Scientist: This site mixes aromatic rings and a proline with charged and polar groups, so a binder has to cover greasy surface without stranding a polar partner. What are we working with?

Colleague: The target is a cyclophilin-like domain-containing protein from Fulvivirga, possibly just one domain of it, and the binder is an 87-residue minibinder. All structures and binding outcomes here are computer predictions, not measurements.

Scientist: The target sequence is: MNTDMLTSQIKIIVGSQVFEATLYDNPTSLSLIEQMPFTVELEDYAGKEKIFHPIETLSKTGAPKGADPKVGDIMCYGPWGNIAIFYKNVGYASGLIPMGQMNDIDGFVKALASNSSATFKEDK

The starting binder is: FPVSAGSVTAEELRDPENLEAAREYLIGKAEEYLEENPSEEAEDALAMVERLFNSGEERDRKDLARLLRGVAEGRLVEAAREIARER

Backbone model:
């Protein structure tokens, strides 16, 4: 088995719909996984991101200076401590910390229009 | 940029020319502060200034006005910290 990089699989549940995401093996993502399972309300930001705050502050250890998010990316915005799931490109921004990527971002955004609450859990 | 940066309002920042002038002013002040006082907090303040200018949301324009006031009062990073605590 090739194990050059470790990742974690998670489920994001909105009502009866289940979405899947992969989180990278970095301190920021691992500190979110340690808080799972949890349920949060997501909000829209700038028509480009769905955001929420984690229950506990995430680690910034080893974080890059910034990142250029692509559609489906999951990142922490260090200055405010929120997690953002991008459904539009926004260009490079300082303070963004890559955490992972979700499948079916369009379905996720549509599901949130009917139910803004999502449950995050490890895919054991 | 105006001598009265401490009195600039969010409504005035809806004007693209005022917004761009405020952007150049605030970024310059944040970069100057970071150069003189390297820290994660100063880096966060600069990142926040950049993010708030790109959003178009009214709440973000209100926070930009707060940052302009912070600069005028010699409290840029403190104002940025207050905003982050509310976000």
């Amino acid at each position: 088995m090739n194990t050059d990089m470790l990742t974690s699989q998670i489920k994001i549940i909105v009502g009866s719909q289940v979405f899947e995401a992969t989180l990278y093996d970095n301190p920021t993502s691992l500190s979110l996984i340690e808080q799972m399972p949890f349920t949060v309300e997501l909000e829209d930001y700038a028509g480009k991101e769905k955001i929420f705050h984690p229950i506990e502050t995430l680690s910034k250890t080893g974080a890059p200076k910034g990142a250029d998010p692509k559609v489906g990316d999951i990142m922490c915005y260090g200055p405010w401590g929120n997690i953002a799931i991008f459904y539009k490109n926004v260009g490079y921004a300082s303070g963004l910390i890559p955490m992972g990527q979700m499948n079916d971002i369009d379905g996720f955004v549509k599901a949130l229009a009917s139910n803004s609450s999502a449950t995050f859990k490890e895919d054991k | 940029f105006p001598v009265s940066a401490g009195s600039v309002t969010a409504e005035e920042l809806r004007d693209p020319e005022n917004l761009e002038a405020a952007r150049e002013y605030l970024i310059g002040k944040a970069e100057e502060y970071l150069e003189e006082n390297p820290s994660e907090e100063a880096e966060d303040a600069l990142a926040m200034v950049e993010r708030l200018f790109n959003s178009g949301e009214e709440r973000d324009r209100k926070d930009l006005a707060r940052l302009l006031r912070g600069v005028a009062e010699g409290r840029l990073v403190e104002a940025a910290r207050e905003i982050a605590r509310e976000r």

How do they meet?

Colleague: The target offers Tyr45, Glu49 and Tyr77 on strands, and Ala46, His53, Lys60, Pro79, Trp80 and Ser94 on loops. The binder faces them mainly with its third helix, helped by the following loop, the fourth helix and its terminal Arg87.

Scientist: Does mutating the binder with Ala47Asn, Arg51Phe and Ala84Phe damage the interface?

Colleague: Yes, binding likely suffers badly. Binder Arg51 lies against the target's Tyr45, Tyr77 and Trp80 and forms a salt bridge with Glu49, which phenylalanine cannot do. Both alanines also grow. The variant has no reliable docked structure, so the cause is unclear.

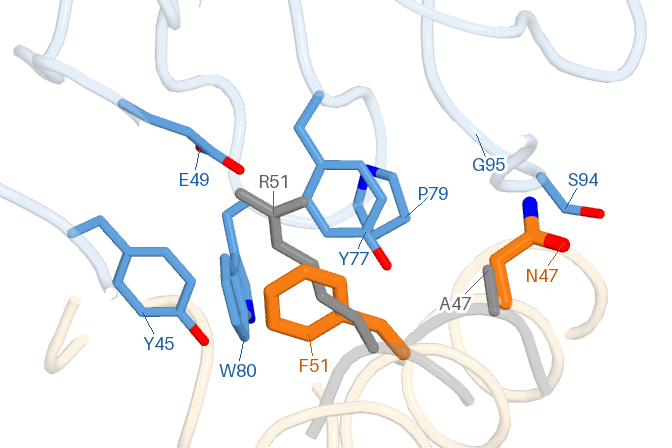
Arg51Phe and Ala47Asn near target Tyr45, Glu49, Tyr77 and Trp80, with old side chains gray, new ones orange and target residues blue. Dashes in these pictures mark polar contacts in a single prediction; the description keeps to bonds found in a majority of the models.

Scientist: Do Asp44Met, Met48Ile and Arg51Met disrupt association?

Colleague: Yes, severely, in the prediction. Binder Met51 still touches target Tyr77 and Trp80 but loses Tyr45 and Glu49, while Ile48 trades Trp80 for Pro79. The salt bridges from binder positions 40 and 44 to target Lys60 also vanish. Hydrophobic contact seems a poor replacement for those charge pairs.

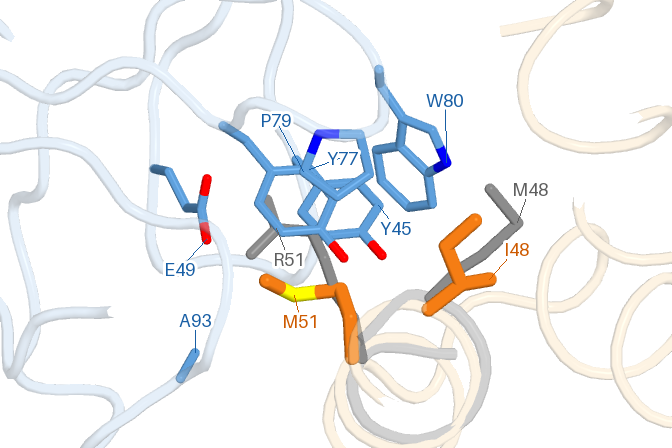
Arg51Met and Met48Ile with target Tyr45, Glu49, Tyr77, Pro79 and Trp80.

Scientist: How do Asp44Val, Leu52Phe and Glu57Ile look for binding?

Colleague: Poor; predicted binding deteriorates. All keep their packing partners, but binder Val44 cannot pair with target Lys60, and Ile57 drops the hydrogen bond to the backbone of target Ala46. Binder Phe52 meets target Trp80, as leucine does. Their separate effects are unknown.

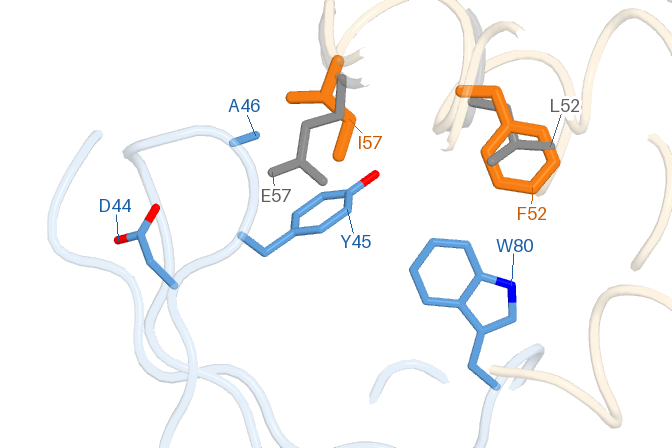
Glu57Ile and Leu52Phe with target Tyr45, Ala46 and Trp80.

Scientist: What happens if we go with Glu43Lys, Leu52Tyr and Ala84Arg?

Colleague: Predicted binding gets much weaker, despite new hydrogen bonds from binder Tyr52 to target Trp80 and from Arg84 to the target's Gly78 and Pro79 backbone. Where alanine only grazes the target, Arg84 puts positive charge near its Lys60, which may repel. Binder Met48 also loses target Trp80, and Glu57 its bond to Ala46.

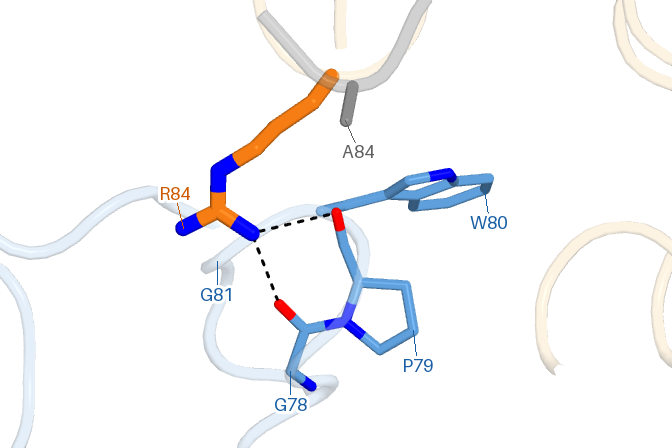
Ala84Arg with target Gly78, Pro79 and Trp80.

Scientist: After Leu52Met and Lys62Arg, how well does it bind?

Colleague: Probably better than before, and this becomes the working design. Binder Met52 keeps leucine's contact with target Trp80, and Met48 now reaches target Pro79 too. Flexible methionine may settle better against the ring. Binder position 62 makes no lasting target contact either way, though its contribution cannot be excluded.

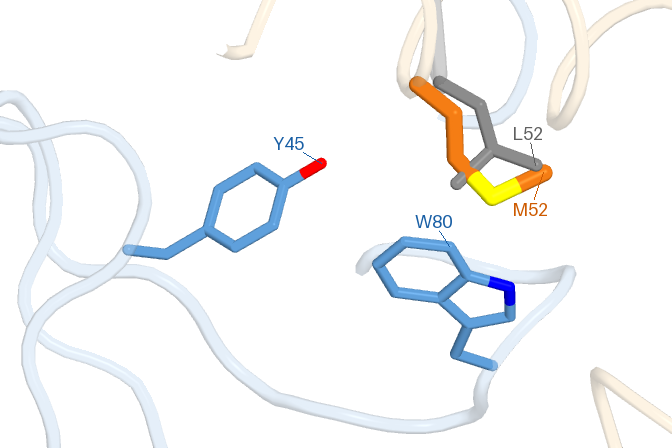
Leu52Met with target Tyr45 and Trp80.

Scientist: Imagine the working design with only Met48Ile and Asp60Asn added. How would affinity compare?

Colleague: Predicted affinity is far lower. Binder Ile48 still touches target Pro79 and Trp80, and Asn60 keeps the hydrogen bond to target Tyr45 while losing the packing. That small change hardly explains so large a drop.

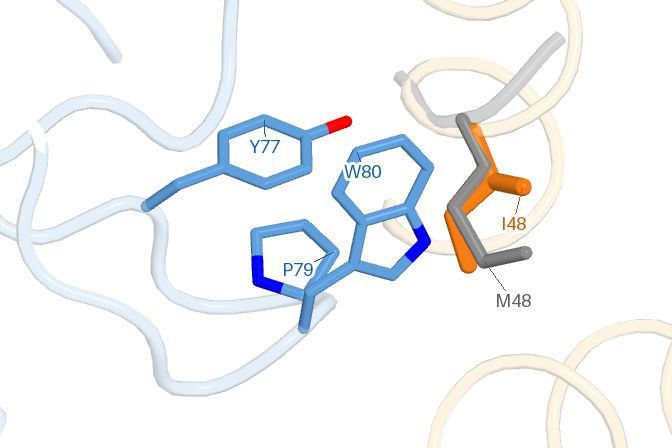
Met48Ile with target Tyr77, Pro79 and Trp80.

Scientist: Would Glu43Ile and Ala84Leu damage the interface?

Colleague: Yes, binding likely suffers greatly. Binder position 43 stays clear of the target and 84 still only brushes Pro79 and Trp80. Elsewhere, despite some new hydrogen bonds, binder Glu40 loses target Lys60, Asp44 loses Pro79, and Ala47 loses its backbone hydrogen bond to Tyr77. The helix may be seated differently.

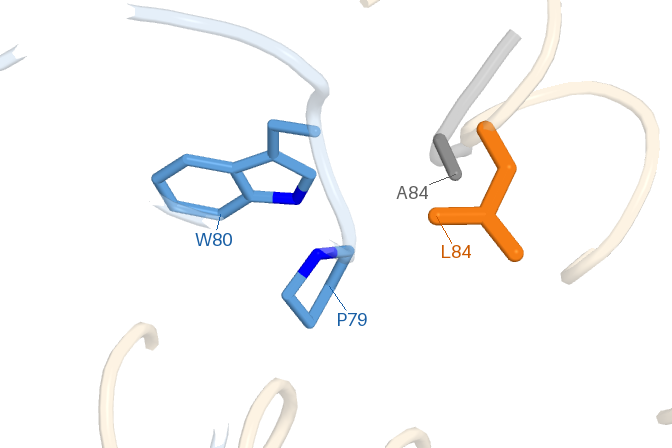
Ala84Leu with target Pro79 and Trp80.

Scientist: Do Met48Tyr and Arg87Met disrupt association?

Colleague: Yes, the predicted disruption is large, with no dependable binding arrangement. Tyrosine may be too rigid for binder Met48's place against target Pro79 and Trp80. Binder Arg87, which rests on Trp80 and makes a backbone hydrogen bond with target His53, is replaced too.

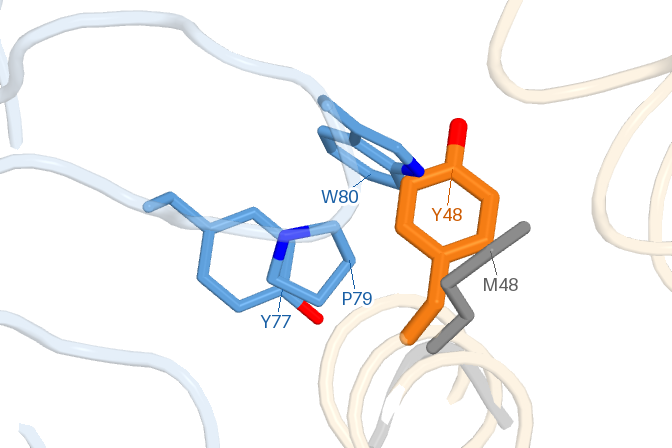
Met48Tyr laid onto the earlier design's pose, with target Tyr77, Pro79 and Trp80.

Scientist: How do Glu40Tyr and Asp60Ser look?

Colleague: Unfavorable; modelled binding declines. Binder Tyr40 gives up the salt bridge to target Lys60 and finds no steady substitute. Binder Ser60, perhaps too short, only skims target Tyr45, which aspartate both hydrogen-bonds to and leans on. Binder Glu57 loses that ring too.

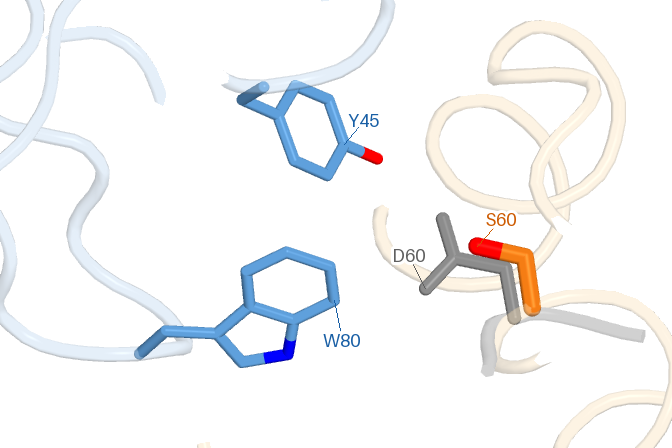
Asp60Ser with target Tyr45 and Trp80.

Scientist: What happens with Arg51His and Arg87Ala?

Colleague: Binding is expected to weaken sharply, and no clear complex emerges. Histidine may not span from the target's aromatic rings to Glu49 as binder Arg51 does, and alanine at 87 offers target Trp80 little surface.

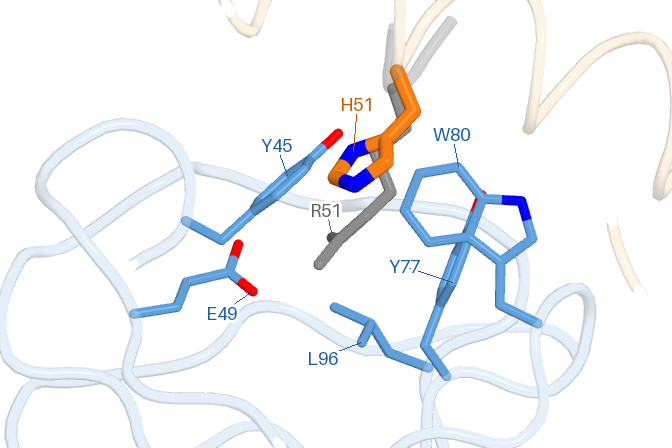
Arg51His with target Tyr45, Glu49, Tyr77 and Trp80.

Scientist: After Glu43Ser, Ala47Thr and Ala84Ile, how well does it bind?

Colleague: Probably far less well. Binder Thr47 gains a hydrogen bond to target Ser94 but loses the backbone bond to Tyr77. Binder Asp44 and Met48 leave target Pro79, and Glu40 leaves Lys60. Ser43 and Ile84 contribute little contact. A branched side chain at 47 may hold the helix away.

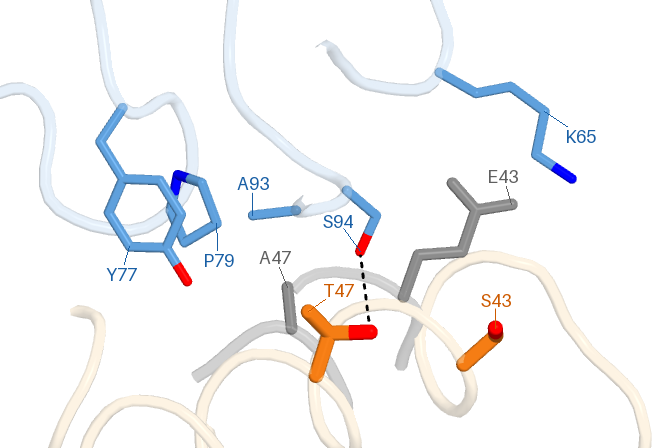
Ala47Thr and Glu43Ser with target Tyr77, Pro79 and Ser94.

Scientist: Suppose only Arg51Glu and Arg87Lys distinguish a variant from the working design. How would affinity compare?

Colleague: Much lower, by prediction, without a trustworthy pose. Binder Glu51 would face target Glu49, presumably turning attraction into repulsion. Lysine keeps the charge at binder position 87 but lacks arginine's flat end for lying against target Trp80.

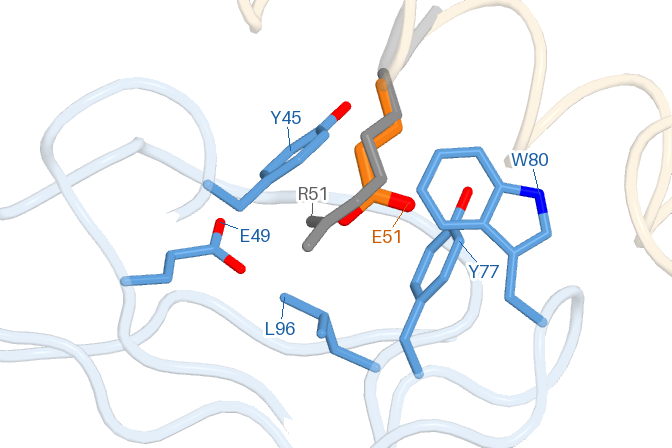
Arg51Glu laid onto the earlier design's pose, with target Tyr45, Glu49, Tyr77 and Trp80.

Scientist: Can you tell me whether Ala47Phe and Asp60Met damage the interface?

Colleague: Binding likely suffers heavily, and the docking is uncertain. Binder Ala47 sits close to target Tyr77 and Ser94, probably leaving no room for a ring. Methionine at binder position 60 cannot reproduce aspartate's hydrogen bond to target Tyr45.

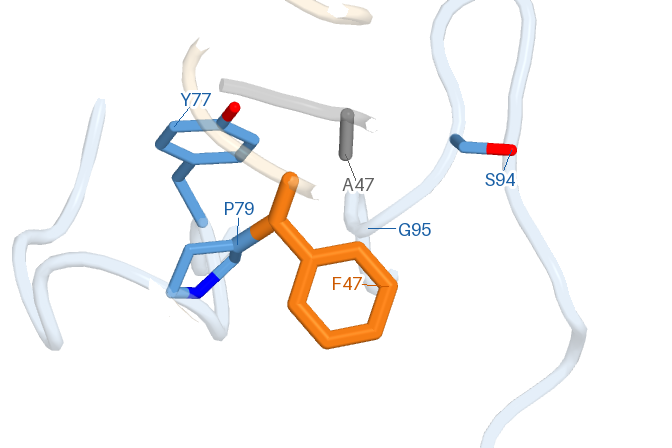
Ala47Phe with target Tyr77, Pro79 and Ser94.

Scientist: Do Glu43Val and Ala47Leu disrupt association?

Colleague: Yes, greatly, as modelled. Binder Leu47 touches target Pro79 as well as Ser94, but the backbone hydrogen bond to Tyr77 disappears, again suggesting a tight space. Binder Val43 has no stable target partner, though losing glutamate could matter indirectly.

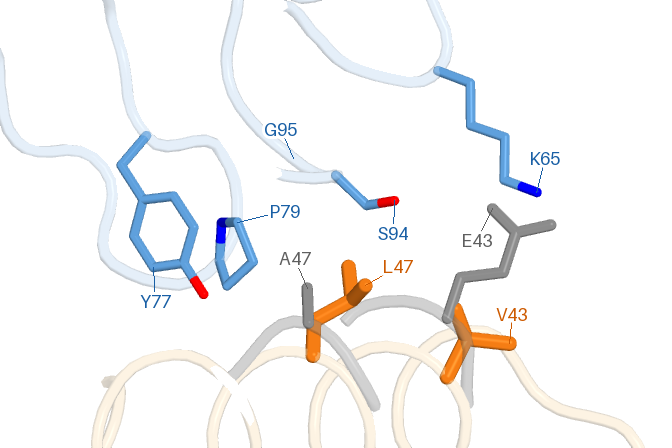
Ala47Leu and Glu43Val with target Tyr77, Pro79 and Ser94.

Scientist: How do Glu43Asp, Arg51Glu and Arg87Glu look?

Colleague: Very poor; predicted binding falls steeply, leaving no credible pose. Both binder arginines reverse charge, and Glu51 would again confront target Glu49. Binder position 43 has no steady target contact to lose, but aspartate suits helices less well than glutamate.

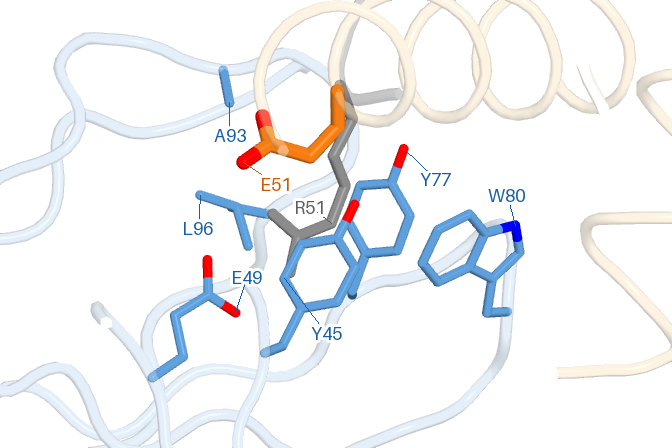
Arg51Glu laid onto the earlier design's pose, with target Tyr45, Glu49, Tyr77 and Trp80.

Scientist: What if we go with Glu43Tyr, Met48Leu and Arg87Ala?

Colleague: Computed binding gets far weaker. Binder Met48 and Arg87 both lie against target Trp80, so changing them together may disturb how that ring is covered. With no settled structure, that remains a guess, and binder Tyr43 could share the blame.

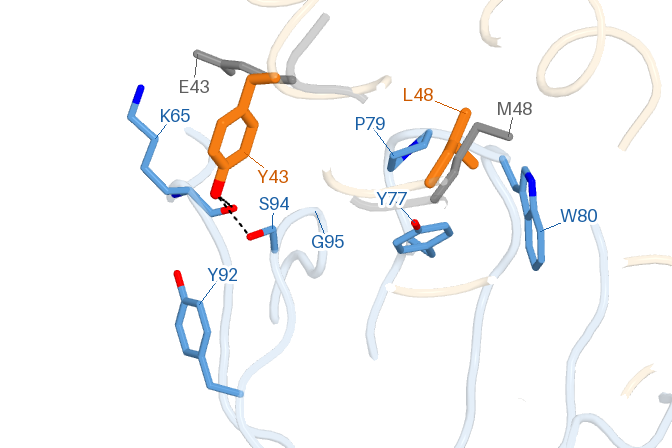
Met48Leu and Glu43Tyr with target Tyr77, Pro79 and Trp80.

Scientist: After Ala5Ser, Arg51Tyr and Glu57Met, how well does it bind?

Colleague: Probably better, and this becomes the working design. Binder Tyr51 keeps the target's Tyr45, Tyr77 and Trp80, adds packing on Ala93 and Glu49, and hydrogen-bonds to Glu49 in place of the salt bridge. Its ring and hydroxyl seem to serve both sides of this site's chemistry.

Binder Met57 stays on target Tyr45 and Ala46, giving up the hydrogen bond to Ala46 but removing a negative charge near the target's Asp44. Binder Met48 loses target Pro79, and Ser5 makes no steady contact. No mutation can be credited alone.

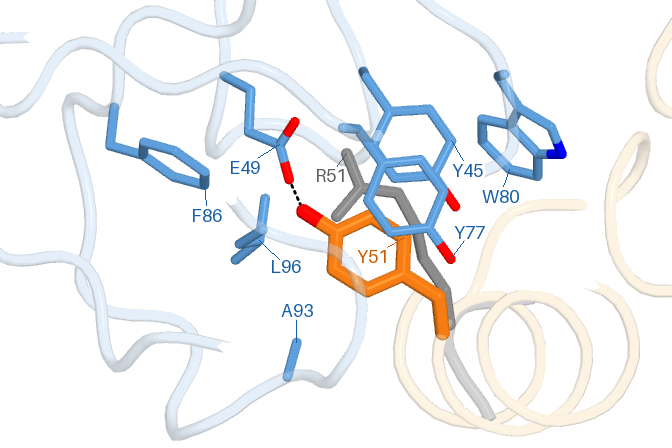
Arg51Tyr with target Tyr45, Glu49, Tyr77, Trp80 and Ala93.

Scientist: Picture the working design changed only by Glu40Arg, Asp44Pro and Arg87Lys. How would affinity compare?

Colleague: Far lower affinity is predicted. The binder loses both acidic partners for target Lys60. Proline may also distort the helix, which would fit binder Ala47 and Met48 losing their backbone hydrogen bonds to target Tyr77. Binder Lys87 keeps arginine's contacts with target His53 and Trp80.

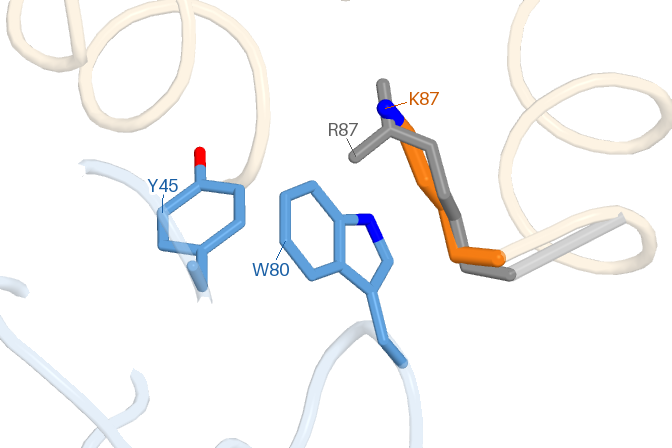
Arg87Lys with target Tyr45 and Trp80.

Scientist: Which design comes out best overall?

Colleague: The one carrying Ala5Ser, Arg51Tyr, Leu52Met, Glu57Met and Lys62Arg. Its interface is confidently modelled, and it is predicted to bind far better than the start.

Its sequence is: FPVSSGSVTAEELRDPENLEAAREYLIGKAEEYLEENPSEEAEDALAMVEYMFNSGMERDRRDLARLLRGVAEGRLVEAAREIARER

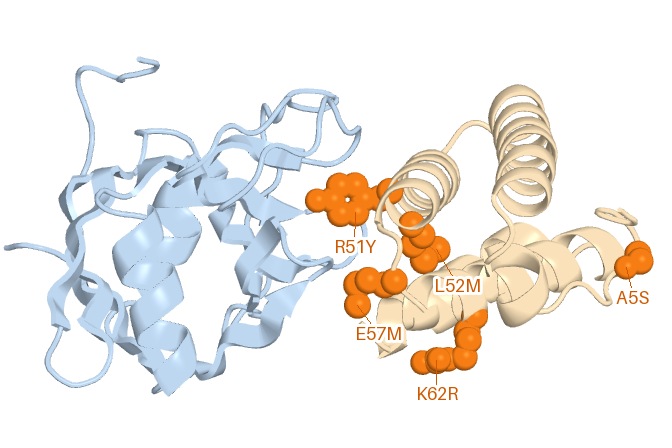
The final complex, with the target pale blue, the binder pale orange and side chains that differ from the start as orange spheres.

Scientist: So what does this target want from a binder?

Colleague: The predictions favor a side chain at binder position 51 that packs among the target's Tyr45, Tyr77 and Trp80 while giving Glu49 a polar partner, as arginine and tyrosine do. They favor methionines at binder 48 and 52 and arginine at 87 around target Trp80, and a small alanine at 47, where the backbone meets target Tyr77. Acidic residues at binder 40 and 44 pair with target Lys60, while the binder's Ser55, Met57 and Asp60 cover target Tyr45.

They disfavor variants that enlarge binder Ala47 or Ala84, put an acid at 51, branch the side chain at 48, put a ring at 52 or remove the acids at 40, 44 or 60. Replacing binder Glu43 also accompanies losses, for no clear reason. Because every variant combines mutations, these preferences are inferences, and extra contacts alone do not ensure better predicted binding.